User: The target is a two-component response regulator from Flavobacterium, possibly just one domain of it: MIIDDNEIDIFIASHVMLKHSFAENIIKYTDPKEALNYLIINQDDTTALPEVILLDIMMPLMNGFEFMENYEQLNNKIKKHCKVFIVSSTIDKEDLQRAEDDINVVGFQVKPIDHKFINSIS
The starting binder is a nanobody, numbered sequentially along its chain: QVQLQESGGGLVQAGGSLRLSCAAAGRTSSIDATGWFRQAPGKEREFVGTMFLSSGKTYYADSVKGRFIISRDNAKNTVYLQMNSLKPEDTAVYYCAAEQRLPLPGHIRHYWGQGTQVTVSS

Predicted structure:
């Protein structure tokens, strides 16, 4: 799953995440509230849940850290199933520290998402 | 299903121009974006540029901005990459890529062409 308000960042990330041109399960949201609602509805159904979530920090309706505050309230089944990576356009010490302090966050990555990052999490 | 076919690759001298075509066939009505990636020998596939077909908005990698222009012909279901002021560093296999919207909200599928070789001689 890719959660980012920027359509070009989603396009790049989704194509870089796919190592082959055949069918892959990508779910994208430009609105983090819609993404959160999808996770809420499906939190008991691991077949509908993504294994990896790329979550942008800078989003106008709900930033990535506000999203994680709501994500914390979900059940433990989804938190164990999904690997959340926070992505950012720049390195900010406060953002990096906040991401490291969240037990549900597996990693932090500077955009653009590239094949080196994808290989590191495969 | 969607099939993508690149054409227009070849050998060109530095400072020259070349136009690539990406023809889409099959169920093309739900394609939201069509763009270009390239892969130089021994390197990873990298983003070149894309067009979002509904808005006509175009995005380019910094390395090609101002030299490459994406356009389309809706009647032919074809997207073009006009490459101007070519450099030896532009030598790569160029891949067409498309994002298809699926019926379920947020769900997308990706397609790649087979690639076309562009060689820029000094």
């Amino acid at each position: 799953m890719i959660i980012d308000d920027n359509e070009i960042d989603i396009f790049i990330a989704s194509h870089v995440m796919l190592k082959h041109s055949f069918a892959e399960n990508i779910i994208k949201y430009t609105d983090p509230k819609e993404a959160l609602n999808y996770l809420i509805i499906n939190q008991d159904d691991t077949t509908a849940l993504p294994e990896v979530i790329l979550l942008d920090i800078m989003m106008p309706l709900m930033n990535g850290f506000e999203f994680m505050e709501n994500y914390e309230q979900l059940n433990n089944k989804i938190k164990k199933h999904c690997k959340v990576f926070i992505v950012s356009s720049t390195i900010d010490k406060e953002d990096l520290q906040r991401a490291e302090d969240d037990i549900n966050v597996v990693g932090f990555q500077v955009k653009p998402i590239d094949h080196k990052f994808i290989n590191s999490i495969s | 299903q969607v099939q993508l076919q690149e054409s227009g690759g070849g050998l060109v001298q530095a400072g020259g121009s070349l136009r690539l075509s990406c023809a889409a066939a099959g169920r093309t009505s739900s394609i939201d974006a069509t763009g270009w990636f390239r892969q130089a020998p021994g390197k990873e596939r990298e983003f070149v540029g894309t067009m979002f077909l509904s808005s006509g908005k175009t995005y380019y990698a910094d390395s090609v901005k101002g030299r490459f222009i994406i356009s389309r012909d809706n009647a032919k279901n074809t997207v073009y990459l006009q490459m101007n002021s070519l450099k030896p560093e532009d030598t790569a296999v160029y891949y067409c890529a498309a994002e298809q919207r699926l019926p379920l909200p947020g769900h997308i599928r990706h397609y790649w062409g087979q690639g076309t070789q562009v060689t820029v001689s000094s």
Where do they meet?

Advisor: The site spans a target helix carrying E7, I8, F11, I12, S14, H15 and L18, and a neighboring strand running from I26 to Y29. The nanobody's framework and CDR loops cover the helix, while CDR3 also forms backbone hydrogen bonds with the strand. All structures and binding effects here are computed, not measured, and may be mistaken.

User: Each step is compared with the best design so far, the template. What does A33→L in CDR1 do?

Advisor: Predicted binding is reduced. The alanine lies against the target's F11, and with leucine the model finds no reliable arrangement of the complex. There may be too little room beside that ring for a larger side chain.

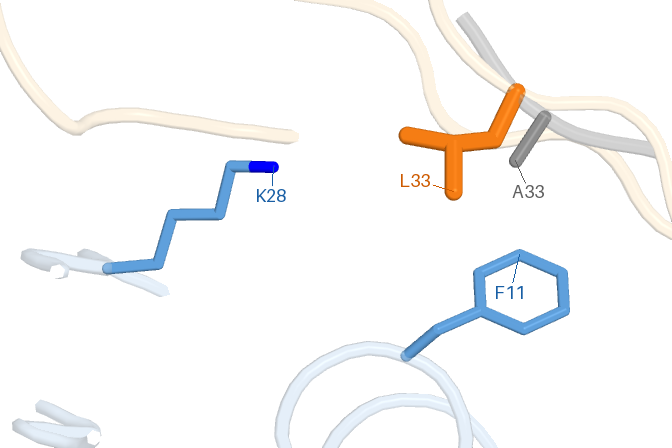
A33→L near target F11 and K28, with the old side chain gray, the new one orange and target residues blue. Throughout, dashed lines are the polar contacts of just the one model drawn; the description keeps to bonds found in a majority of the models.

User: What about G106→S in CDR3?

Advisor: The modelled interface deteriorates sharply. The glycine makes a backbone hydrogen bond with the target's K28, whereas the serine variant cannot be placed with confidence. The loop may need a local shape that serine adopts poorly.

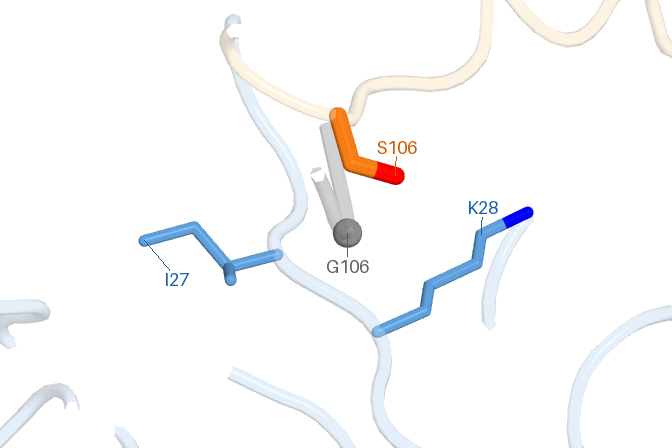
G106→S beside target I27 and K28.

User: And Y59→N in CDR2?

Advisor: Predicted binding is weaker. The tyrosine hydrogen-bonds to the target's E7 and rests against both E7 and I8. Asparagine, probably too short to do both, keeps only I8. The binder's F52 also loses touch with target F11.

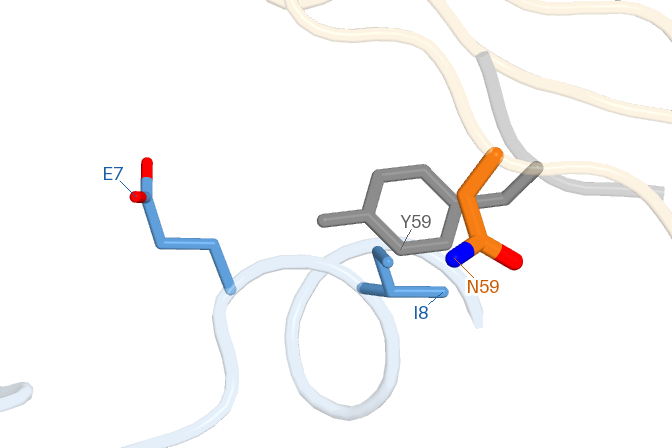
Y59→N with target E7 and I8.

User: How does G106→Y fare?

Advisor: It is far inferior by the score. In place of glycine's backbone bond to target K28, there is no dependable pose to inspect. A bulky ring may be hard to fit where the two backbones meet.

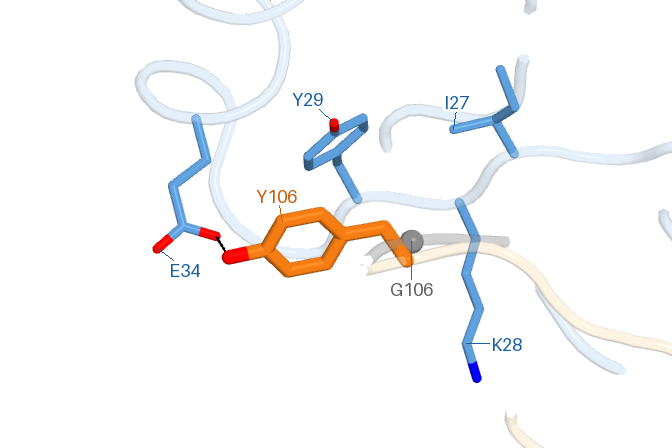
G106→Y among target I27, K28, Y29 and E34.

User: What happens with A97→H, at the base of CDR3?

Advisor: Predicted binding is essentially unchanged. Alanine touches the target's H15, while histidine meets F11 instead, and the binder's H110 loses its hydrogen bond to target S14. Gain and loss may cancel, and the template keeps alanine.

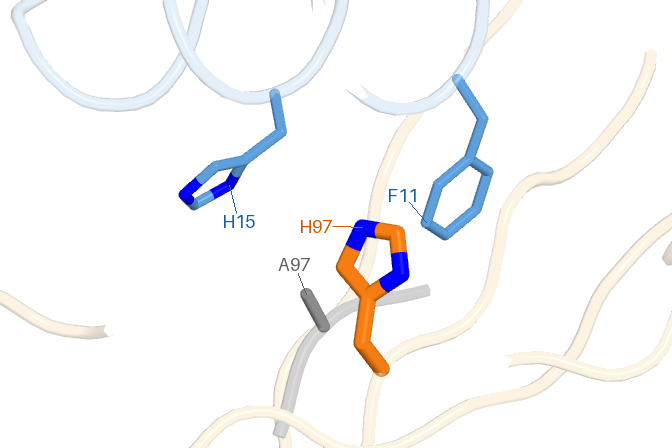
A97→H with target F11 and H15.

User: What does F52→R in CDR2 do?

Advisor: The modelled interaction gets much weaker. The phenylalanine lies across the target's E7, I8 and F11, and with arginine no trustworthy complex emerges. A flexible, charged side chain is probably a poor substitute against the greasy I8 and F11, even with an acid nearby.

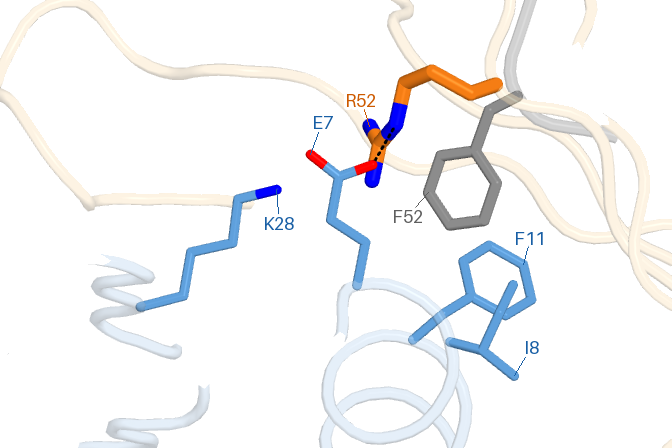
F52→R near target E7, I8, F11 and K28.

User: And F52→Y?

Advisor: Predicted binding is greatly reduced. Tyrosine adds only a hydroxyl to the ring that covers target E7, I8 and F11, yet the pose becomes uncertain. Taken with arginine, this suggests a snug spot that resists extra length or polarity.

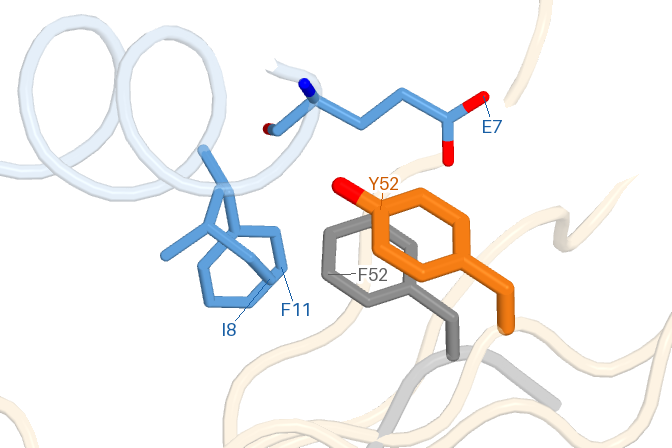
F52→Y with target E7, I8 and F11.

User: What about R109→S in CDR3?

Advisor: The modelled interface improves, and this variant becomes the template. Arginine has no consistent contact with the target, and serine only grazes its L18, so the contacts do not explain the gain. Removing a long, charged side chain with no partner may simply help the loop settle.

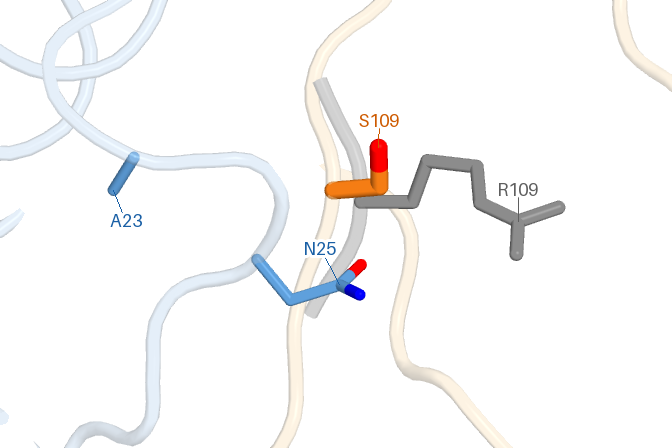
R109→S near target A23 and N25.

User: How does Y59→E fare on that template?

Advisor: It is inferior by the score. Glutamate still touches the target's I8 but gives up tyrosine's hydrogen bond and packing with E7. It also brings a negative charge toward an acidic residue, which is unlikely to help.

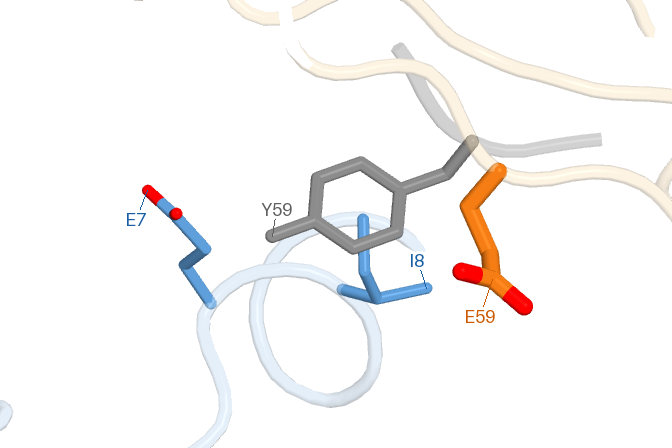
Y59→E with target E7 and I8.

User: What happens with G106→N?

Advisor: Predicted binding is stronger, so the mutation joins R109→S in the template. Asparagine keeps the backbone bond to the target's K28, adds a side-chain hydrogen bond to that residue's backbone, and leans on target Y29. The binder's Y59 does lose its packing against E7. Asparagine's amide, and its tolerance of glycine-like backbone shapes, may explain why it fits where serine and tyrosine do not.

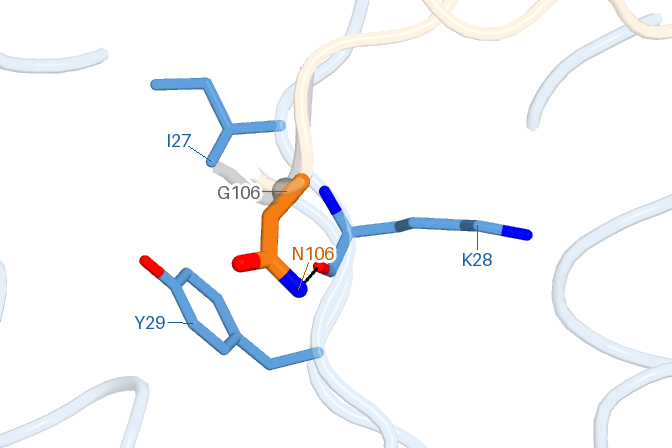
G106→N beside target I27, K28 and Y29.

User: And A97→L?

Advisor: The modelled interaction gets stronger, and leucine is carried forward. Like histidine, it trades the target's H15 for F11, but its nonpolar side chain probably suits that ring better. Elsewhere, the binder's F52 gains contact with F11, Y59 regains its packing against E7, and S109 hydrogen-bonds to the backbone of target E24. Binder E44 no longer sits near the like-charged target D114. The costs are binder T50's contact with I8 and H110's hydrogen bond to S14.

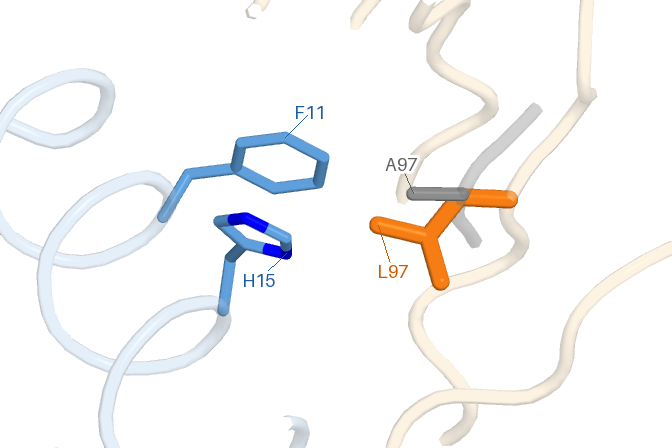
A97→L with target F11 and H15.

User: With leucine in place, what does Y59→E do?

Advisor: Predicted binding is again reduced. As before, glutamate retains the target's I8 and loses both of tyrosine's interactions with E7, so the changes in CDR3 do not compensate.

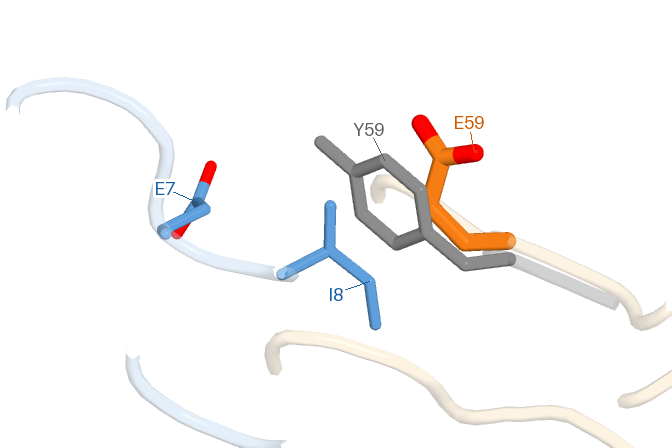
Y59→E on the updated template, with target E7 and I8.

User: What about Y59→Q?

Advisor: The modelled interface deteriorates. Glutamine also touches only the target's I8, leaving E7 without its tyrosine partner. Since neutral and acidic replacements both lose out, the missing ring and hydroxyl are a likelier cause than charge repulsion alone.

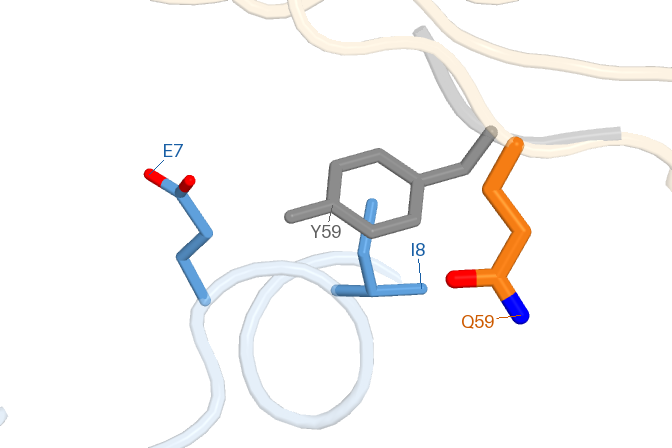
Y59→Q with target E7 and I8.

User: How does H110→Y in CDR3 fare?

Advisor: Predicted binding is weaker. Histidine nestles among the target's F11, S14, H15 and L18, and tyrosine keeps all but H15. The binder's T50 recovers contact with I8, but S109 loses its bond to the E24 backbone. The larger ring may nudge the loop out of position.

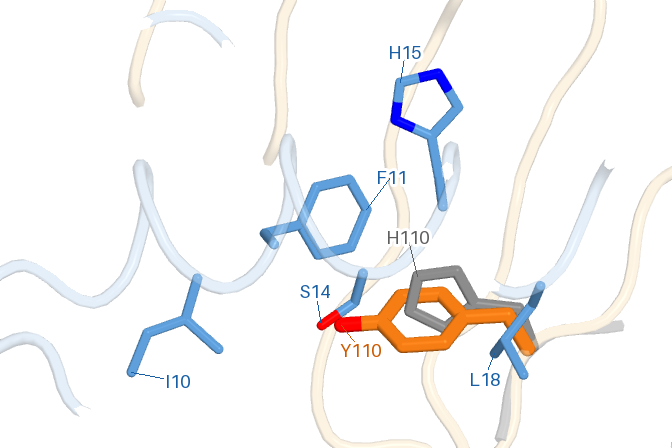
H110→Y among target I10, F11, S14, H15 and L18.

User: And S109→N?

Advisor: Predicted binding stays about the same. Asparagine hydrogen-bonds to the backbone of the target's E24 just as serine does, so either small polar residue seems to serve. The template keeps serine.

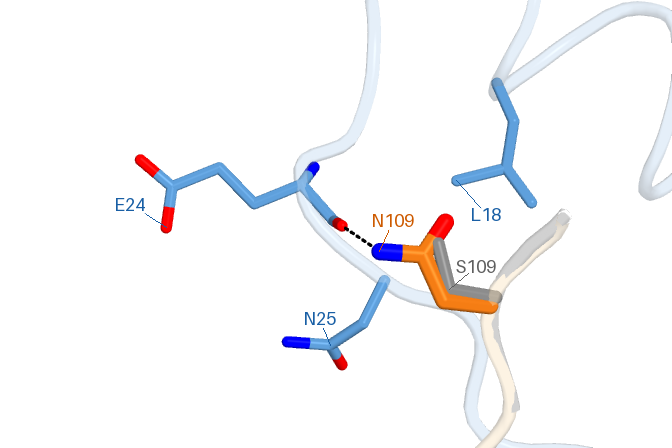
S109→N near target L18, E24 and N25.

User: What does H110→N do?

Advisor: The modelled interaction hardly changes, and histidine stays. Asparagine keeps the target's L18 but loses F11, S14 and H15, while the binder's R45 loses contact with target K19. The contacts do not explain why this costs so little. It does suggest that tyrosine's problem is its bulk rather than the missing H15 contact.

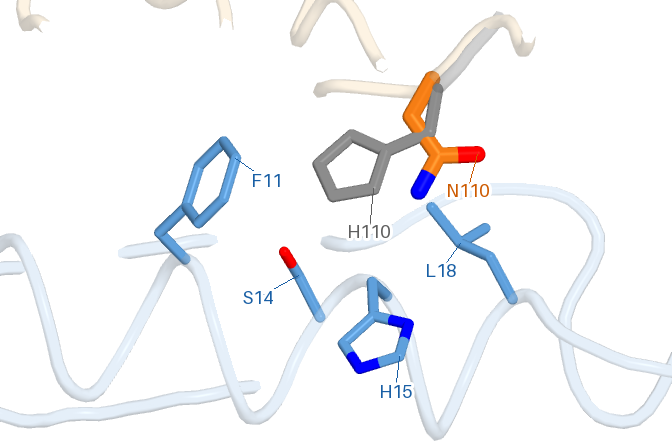
H110→N with target F11, S14, H15 and L18.

User: What happens with G35→Y in CDR1?

Advisor: The modelled interface deteriorates severely. Glycine just brushes the target's F11, and the tyrosine variant has no convincing placement on the target. A large ring here probably fills space that F11 needs.

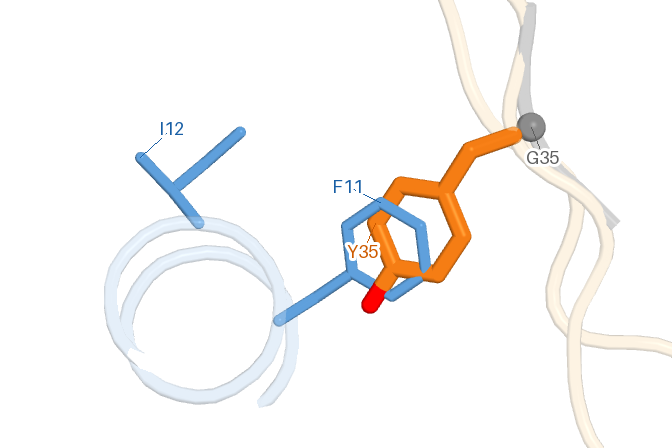
G35→Y laid onto the template's pose, with target F11 and I12.

User: And N106→P?

Advisor: Predicted binding is much weaker. Both of asparagine's hydrogen bonds to the target's K28 disappear, and proline only skims I26, I27 and Y29. The binder's R45, L102 and H107 also lose their contacts with target K19, N25 and I27, respectively. Proline has no backbone NH and restricts the loop's shape, which likely disrupts pairing with the strand.

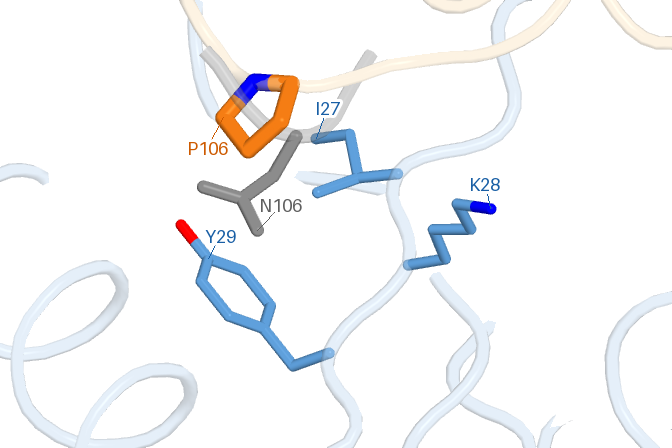
N106→P beside target I27, K28 and Y29.

User: Which design comes out best overall?

Advisor: The one carrying A97→L/G106→N/R109→S. It is far superior to the start by the score, and its interface is modelled with confidence: QVQLQESGGGLVQAGGSLRLSCAAAGRTSSIDATGWFRQAPGKEREFVGTMFLSSGKTYYADSVKGRFIISRDNAKNTVYLQMNSLKPEDTAVYYCLAEQRLPLPNHISHYWGQGTQVTVSS

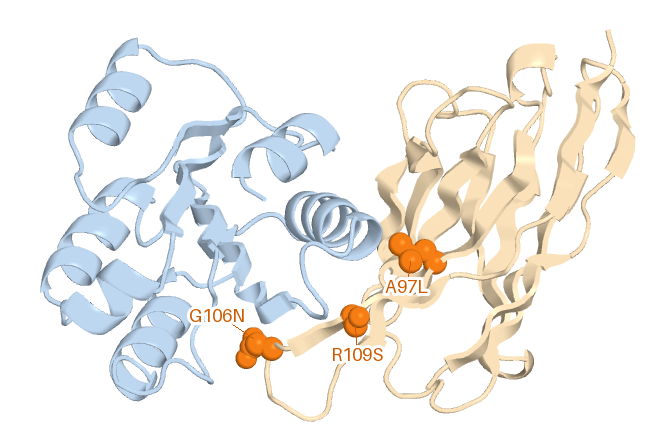
The final complex, with the target pale blue, the binder pale orange and the side chains that differ from the start as orange spheres.

User: So what does this target want from a binder?

Advisor: The predictions favor a close, largely nonpolar fit around the target's F11. On the binder, that means leucine at 97, phenylalanine at 52, and small residues at 33 and 35. Binder F37, T50 and E99 also line that ring, with E99 forming a salt bridge to target K28, although those positions are not varied here. Tyrosine is preferred at 59, where it both covers the target's I8 and hydrogen-bonds to E7.

Along the target's strand and adjoining loop, the predictions favor hydrogen bonds to the backbone. The binder's I108 pairs with I26, asparagine at 106 bonds twice to K28, and serine or asparagine at 109 reaches E24. Binder position 110 accepts histidine or the smaller asparagine.

The choices to avoid, by these predictions, are added bulk at 33, 35 or 110, arginine or tyrosine at 52, and asparagine, glutamine or glutamate at 59. Arginine is disfavored at 109, as are serine, tyrosine and proline at 106, where the binder's backbone meets the target's.